The binder covers a two-part surface on the OmpA-like domain of outer membrane protein 40 from Porphyromonas gingivalis: an exposed, valine-rich strand and the helix beside it.

Target sequence: PTVTRVVVDNVVYFRINSAKIDRNQEINVYNTAEYAKTNNAPIKVVGYADEKTGTAAYNMKLSERRAKAVAKMLEKYGVSADRITIEWKGSSEQIYEENAWNRIVVMTAAE

Starting minibinder, 72 residues: QKTKRMSKRETRTLKKMAIRKVKDEELLRRLRRLLKKIPEDGDMKESVKAFAKVMKKIGSKAFPGFSIRVEN

In silico complex, binder last:
Amino acid sequence: PTVTRVVVDNVVYFRINSAKIDRNQEINVYNTAEYAKTNNAPIKVVGYADEKTGTAAYNMKLSERRAKAVAKMLEKYGVSADRITIEWKGSSEQIYEENAWNRIVVMTAAE
Amino acid sequence: QKTKRMSKRETRTLKKMAIRKVKDEELLRRLRRLLKKIPEDGDMKESVKAFAKVMKKIGSKAFPGFSIRVEN
């Protein structure tokens, strides 16, 4: 009943209050897109925001914008839209203890 | 399922992803040497084990936000 598969995570880091993908982060999106295309793997894109900046409502919108920006860039790099699933968590989940490190989008490629 | 092999492009992409994370020049040189030993068209499970071993030898802190794993 279990199926063995490879799961690859990568991230895009964002500046405070921003959903712009910095130039130095674009390579992470490009490489994830290349991996996913090579393996015909869907990509899950989940946006986050740090919990110490802004309200929960503000952060929900910010995380959504971040996730959508990354998904759009994945499409620019050739990943079909029907292979991309987008979610956003606002500040309701914090992945890292260091607050600034939660200004991220996580891309997960796994089939 | 039958044993699945990694493609050369897939392996090269994973190596590029790992290299992009390491900033220290000495660690980067060591990372490149260790990654060369990973076959570009090897068995999937063995390749993932090799990546995990290399990343552990370099130190997990060098690869923030990047992981390669096998799930059942």

The binder's first helix lies against the target helix, from Ile27 to Asn39. Its C-terminal strand pairs with target Arg5, Val7 and Asp9, while its third helix rests on target Thr4 and Val6. All structures and binding outcomes here are computed, and none is measured.

Each variant makes replacements in the reference, the best binder so far, and is compared with it.

## Variant 1

Can Gly65Ile with Glu71Tyr be regarded as beneficial for binding?

Prediction: No, the pair is very detrimental. In the reference, Gly65 sits in a loop grazing target Asp9 to Val11, and binder Glu71 forms a salt bridge with target Arg5. The variant has no reliable bound structure. Loop crowding or the lost charge could be responsible.

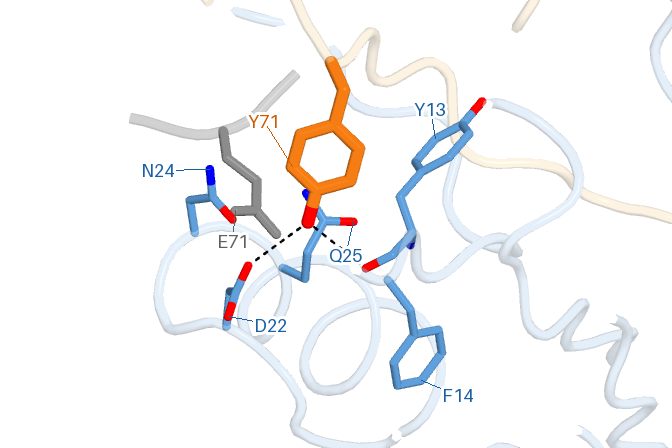
Glu71Tyr, with the old binder overlaid on the new pose, showing the old side chain in gray, the new in orange, and target Tyr13, Phe14 and Asp22 in blue. These views use one predicted model apiece and draw its polar contacts as dashes; some don't hold up in repeat predictions, and the text doesn't count them.

## Variant 2

After Glu10Met and Val48Trp, does the binder bind more or less avidly?

Prediction: Far less avidly. Glu10 in the first helix normally hydrogen-bonds to target Tyr35, and Val48 in the third meets target Val6. No convincing complex emerges, perhaps because tryptophan overfills a valine-sized space.

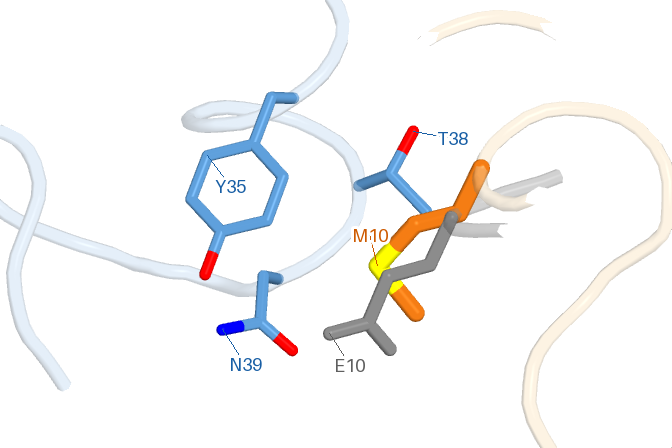
Glu10Met with target Tyr35, Thr38 and Asn39.

## Variant 3

Does Thr13Val improve binding, or is it a liability?

Prediction: It's probably a liability. Both side chains lean on target Tyr35 from the first helix. Hydrogen bonds appear elsewhere, but binder Leu14 loses target Val8. Valine resembles threonine without the hydroxyl, hinting that polarity helps here.

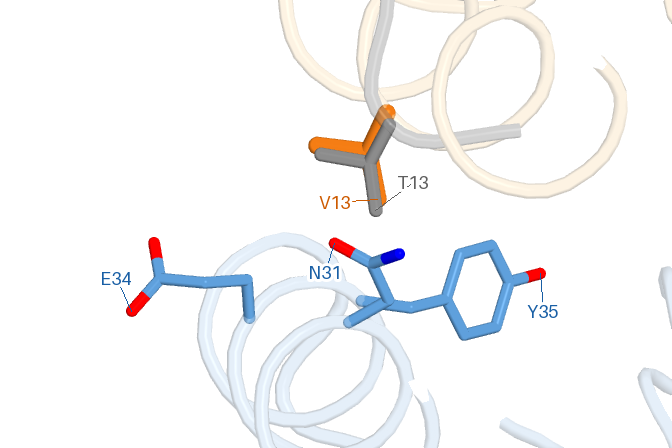
Thr13Val with target Asn31, Glu34 and Tyr35.

## Variant 4

Will the target be bound less tightly after Phe66Asn and Ser67Asn?

Prediction: Yes, far less tightly. In the reference strand, Phe66 skims target Val8 and Ser67 hydrogen-bonds to target Asp9. The variant's placement is uncertain. Asparagine is a poor strand former, so two in succession may undermine the pairing.

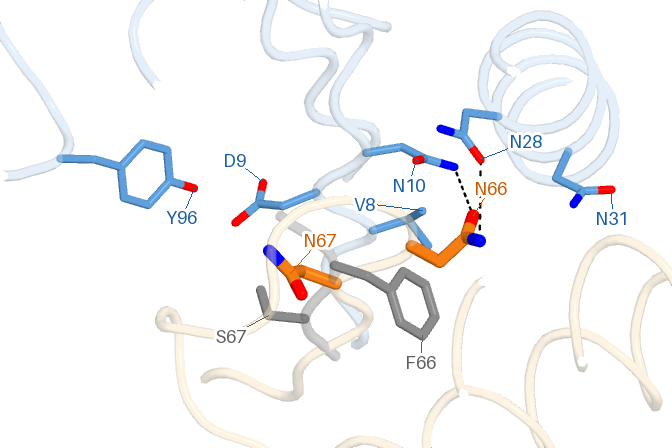
Phe66Asn and Ser67Asn with target Val8, Asp9 and Asn10.

## Variant 5

Can Ala62Asn be regarded as beneficial for engaging the target?

Prediction: No, it is inconsequential. Neither residue makes lasting contact with the target from this loop, which may explain the tolerance.

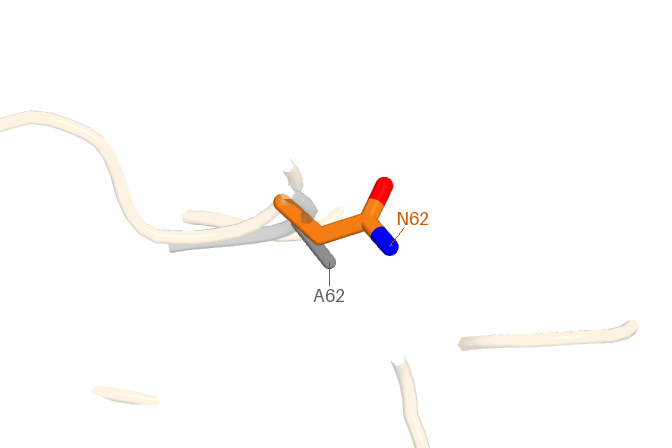
Ala62Asn, with no target residue close enough to draw.

## Variant 6

After Gly65Trp and Val70Phe, is binding more or less avid?

Prediction: Much less avid. Large rings replace the loop glycine near target Val11 and a strand valine touching target Thr4. The binder no longer settles convincingly, and either ring might be too bulky.

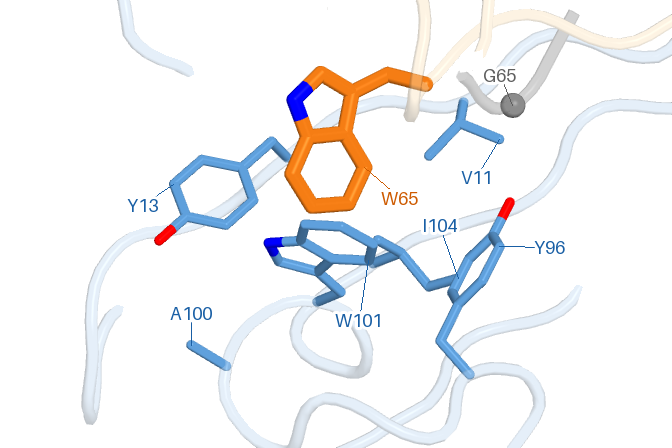
Gly65Trp with target Val11, Tyr13 and Tyr96.

## Variant 7

Do Phe66Lys and Val70Tyr improve binding, or are they a liability?

Prediction: They're a serious liability. The binder strand gains a charge where it skimmed target Val8 and a ring where it met target Thr4. Either could disturb the fit, but there is no dependable structure to check.

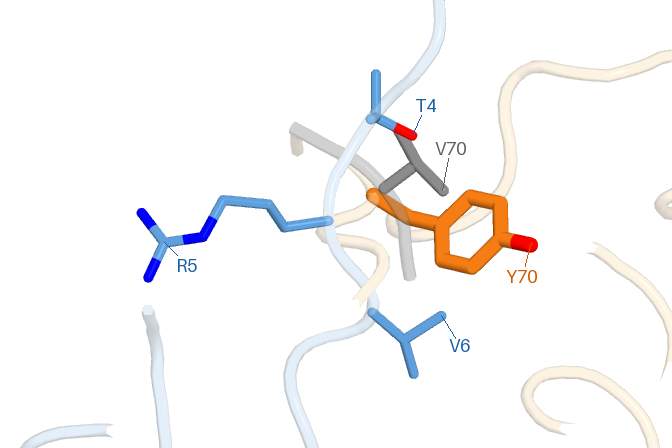
Val70Tyr with target Thr4, Arg5 and Val6.

## Variant 8

Will the target be held less tightly after Arg20Trp and Met44His?

Prediction: Yes, much less tightly. From the reference's helices, Arg20 reaches target Ile27 and Met44 reaches target Val6. The new contacts are uncertain, but rigid rings may fit where flexible chains did only with difficulty.

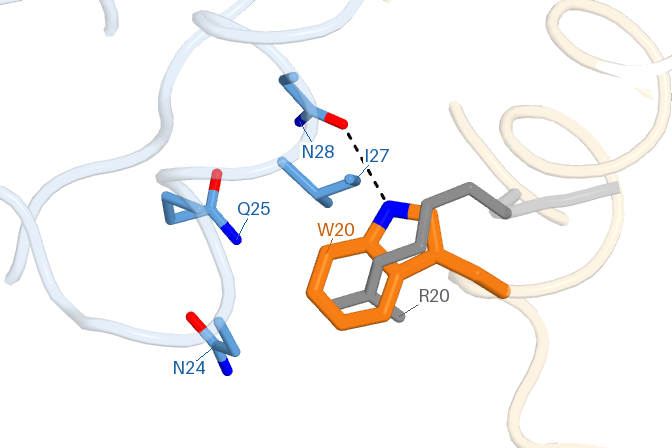
Arg20Trp with target Asn24, Ile27 and Asn28.

## Variant 9

Can Glu71Trp be considered beneficial for binding?

Prediction: No, it makes little difference. Tryptophan gives up the salt bridge to target Arg5 but keeps the backbone hydrogen bond, and lies against target Pro1, Arg5 and Val7. The added packing may offset the lost charge pair.

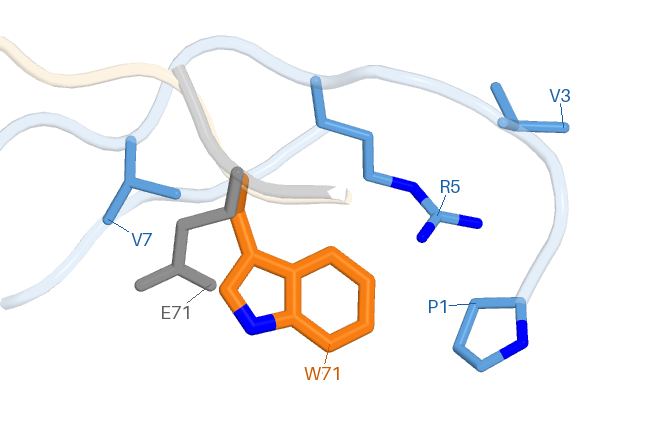
Glu71Trp with target Pro1, Arg5 and Val7.

## Variant 10

After Thr13Ser, does the binder bind more or less avidly?

Prediction: Far more avidly. Serine stays against target Tyr35 and adds a hydrogen bond to target Asn39. Contacts shift along the helix: binder Met6 and Glu10 reach target Val6, and binder Met17 gains a backbone hydrogen bond to target Asn31, although binder Glu10 and Leu14 lose some earlier packing. Dropping a methyl while keeping the hydroxyl may let the helix seat better. This becomes the reference.

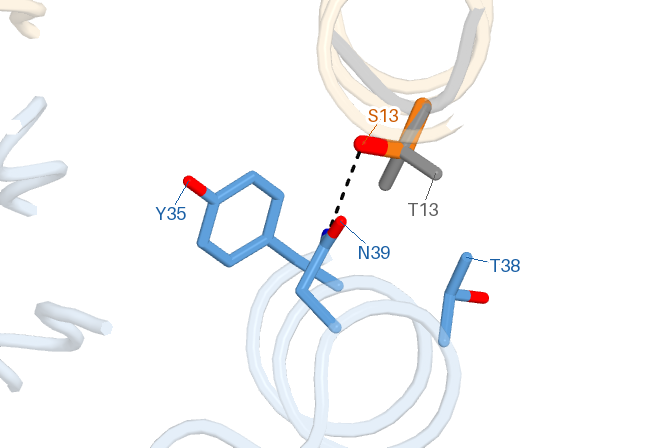
Thr13Ser with target Tyr35, Thr38 and Asn39, the old binder overlaid on the new pose.

## Variant 11

Does Glu10Pro improve binding, or is it a liability?

Prediction: It's a liability. Proline removes a negative charge near target Glu111 and touches target Asn39, but gives up contact with target Val6 and the hydrogen bond to target Tyr35. Lacking a backbone NH, it may also distort the helix.

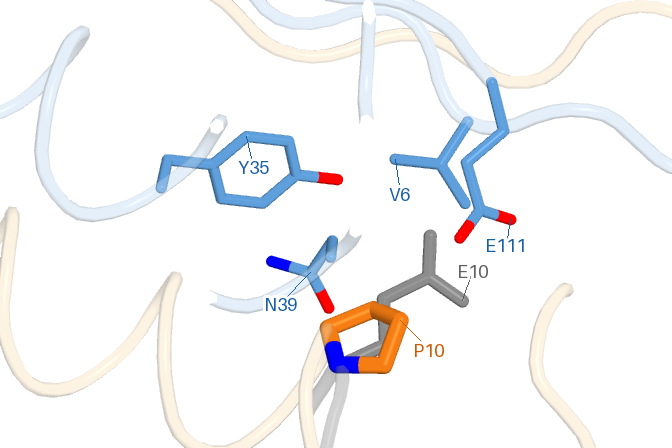
Glu10Pro with target Val6, Tyr35, Asn39 and Glu111.

## Variant 12

Will the target be bound less tightly after Arg20His and Arg69Asp?

Prediction: Yes, far less tightly. In the reference, Arg20 stretches along the target helix and hydrogen-bonds to its Asn31, while strand residue Arg69 forms a salt bridge with target Asp9. No trustworthy complex results. Histidine may lack the reach, and aspartate could turn attraction into repulsion.

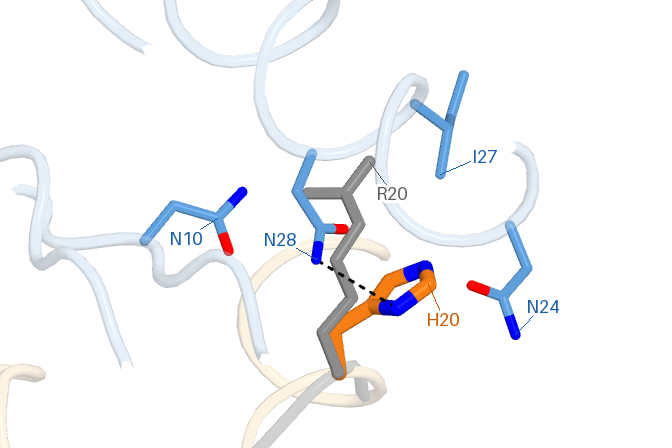
Arg20His with target Asn10, Ile27 and Asn28, the old binder overlaid on the new pose.

## Variant 13

Can Glu10Ile with Ala52Lys be regarded as beneficial?

Prediction: Yes, the pair is beneficial. Isoleucine loses the hydrogen bond to target Tyr35, but offers target Val6 a hydrophobic partner and removes the like charge near target Glu111. Position 52, in the third helix, has no persistent target contact before or after. Ile10 seems the likelier contributor, though it is not tested alone. Both replacements enter the reference.

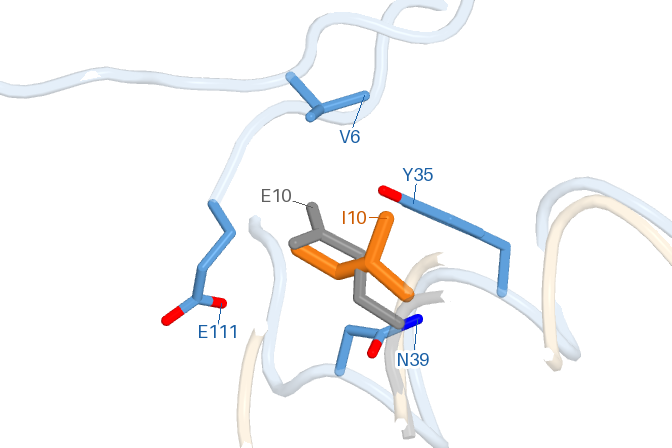
Glu10Ile with target Val6, Tyr35, Asn39 and Glu111.

## Variant 14

After Ser13Tyr and Ile68Phe, is binding more or less avid?

Prediction: Far less avid. Tyrosine replaces the small serine bonded to target Asn39, and phenylalanine enlarges a strand residue grazing target Val6 and Val7. The binder cannot be placed reliably, and crowding at either site is plausible.

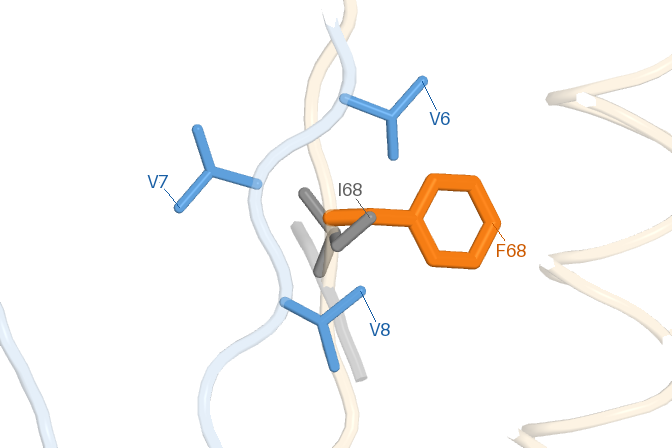
Ile68Phe with target Val6, Val7 and Val8.

## Variant 15

Do Lys21Met and Phe66Leu improve binding, or are they a liability?

Prediction: They improve it slightly. Position 21, in the first helix, loses its hydrogen bond to target Asn28, and position 66 eases away from target Val8. Those losses don't explain the gain, though a new backbone hydrogen bond from binder Pro64 to target Asn28 might. Both replacements are carried forward.

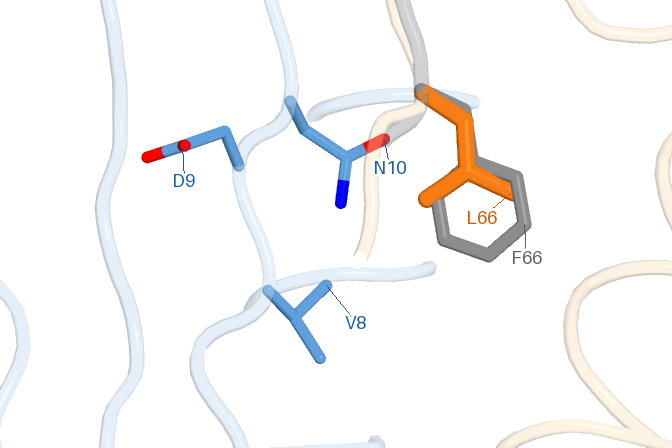
Phe66Leu with target Val8, Asp9 and Asn10.

## Variant 16

Will the target be held less tightly after Val70Gly?

Prediction: No, about equally tightly. Valine by now only brushes target Thr4 and Arg5, and glycine's contacts are similarly faint. Gains and losses elsewhere appear to balance, and Val70 stays.

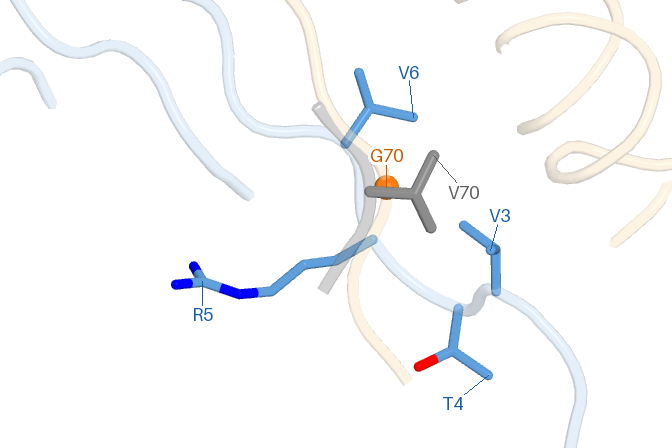
Val70Gly with target Val3, Thr4, Arg5 and Val6.

## Variant 17

Can Lys45Arg be considered beneficial for engaging the target?

Prediction: No, it is inconsequential. Both side chains are positive and only graze target Thr4 from the third helix, so there seems little to gain.

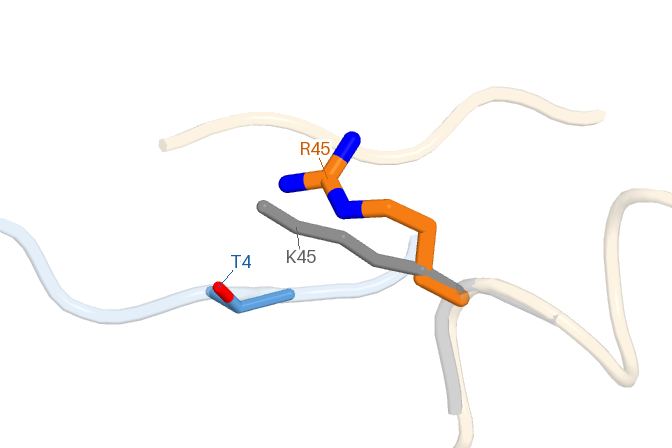
Lys45Arg with target Thr4.

## Variant 18

After Asp41Asn and Leu66Phe, does the binder bind more or less avidly?

Prediction: Apparently neither; binding looks unchanged. Binder loop position 41 has no lasting target contact either way. Restoring Phe66 recovers packing against target Val8 without evident benefit, so the reference stands.

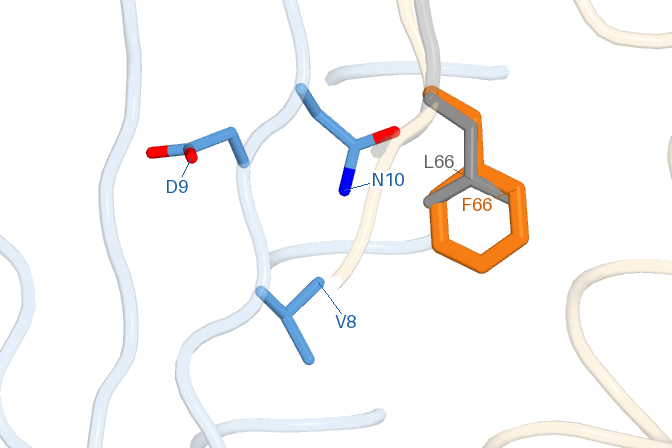
Leu66Phe with target Val8, Asp9 and Asn10.

## Variant 19

Do Gly65Glu and Leu66Ser improve binding, or are they a liability?

Prediction: They're a major liability. Position 65 loses its backbone hydrogen bond with target Val11, binder Pro64 releases target Asn28, and the new serine only skims target Asp9. Packing on target Val6 and Val8 also thins. Glycine may permit a loop shape that glutamate resists, though losing leucine could matter too.

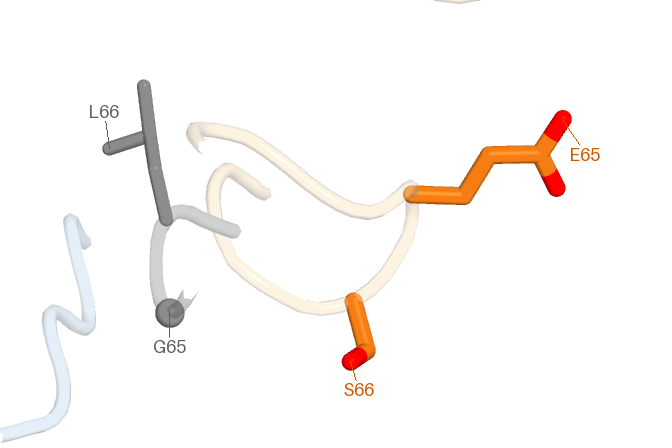
Gly65Glu and Leu66Ser, the old binder overlaid on the new pose, with no target residue close enough to draw.

## What this target wants

The best design is variant 15, which carries Glu10Ile, Thr13Ser, Lys21Met, Ala52Lys and Phe66Leu and is predicted to bind far better than the start.

Final sequence: QKTKRMSKRITRSLKKMAIRMVKDEELLRRLRRLLKKIPEDGDMKESVKAFKKVMKKIGSKAFPGLSIRVEN

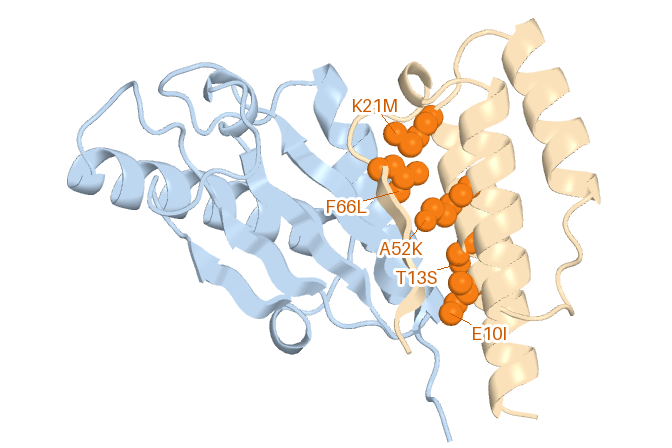
The final complex, with the target pale blue, the binder pale orange, and side chains that differ from the start as orange spheres.

The predictions favor a binder that extends the target's sheet. Binder Gly65, Ser67, Arg69 and Glu71 make backbone hydrogen bonds with target Val11, Asp9, Val7 and Arg5, respectively. Arg69 also supplies a positive partner for target Asp9. Binder position 71 accepts glutamate or tryptophan, and position 66 leucine or phenylalanine.

Against the target helix, the clearest preference is a small hydroxyl side chain at binder position 13, beside target Tyr35 and Asn39. The binder's long Arg20 reaches target Asn31, while its hydrophobic Ile10, Met17, Met44, Val48 and Ile68 cover target Val6 and Val8.

The predictions argue against proline at binder position 10 and probably valine at 13. They also caution against replacing Gly65, polar residues at 66, a negative charge at 69, and rings at 13, 20, 44, 48, 68 or 70. Those cautions all come from paired replacements, so individual blame remains uncertain.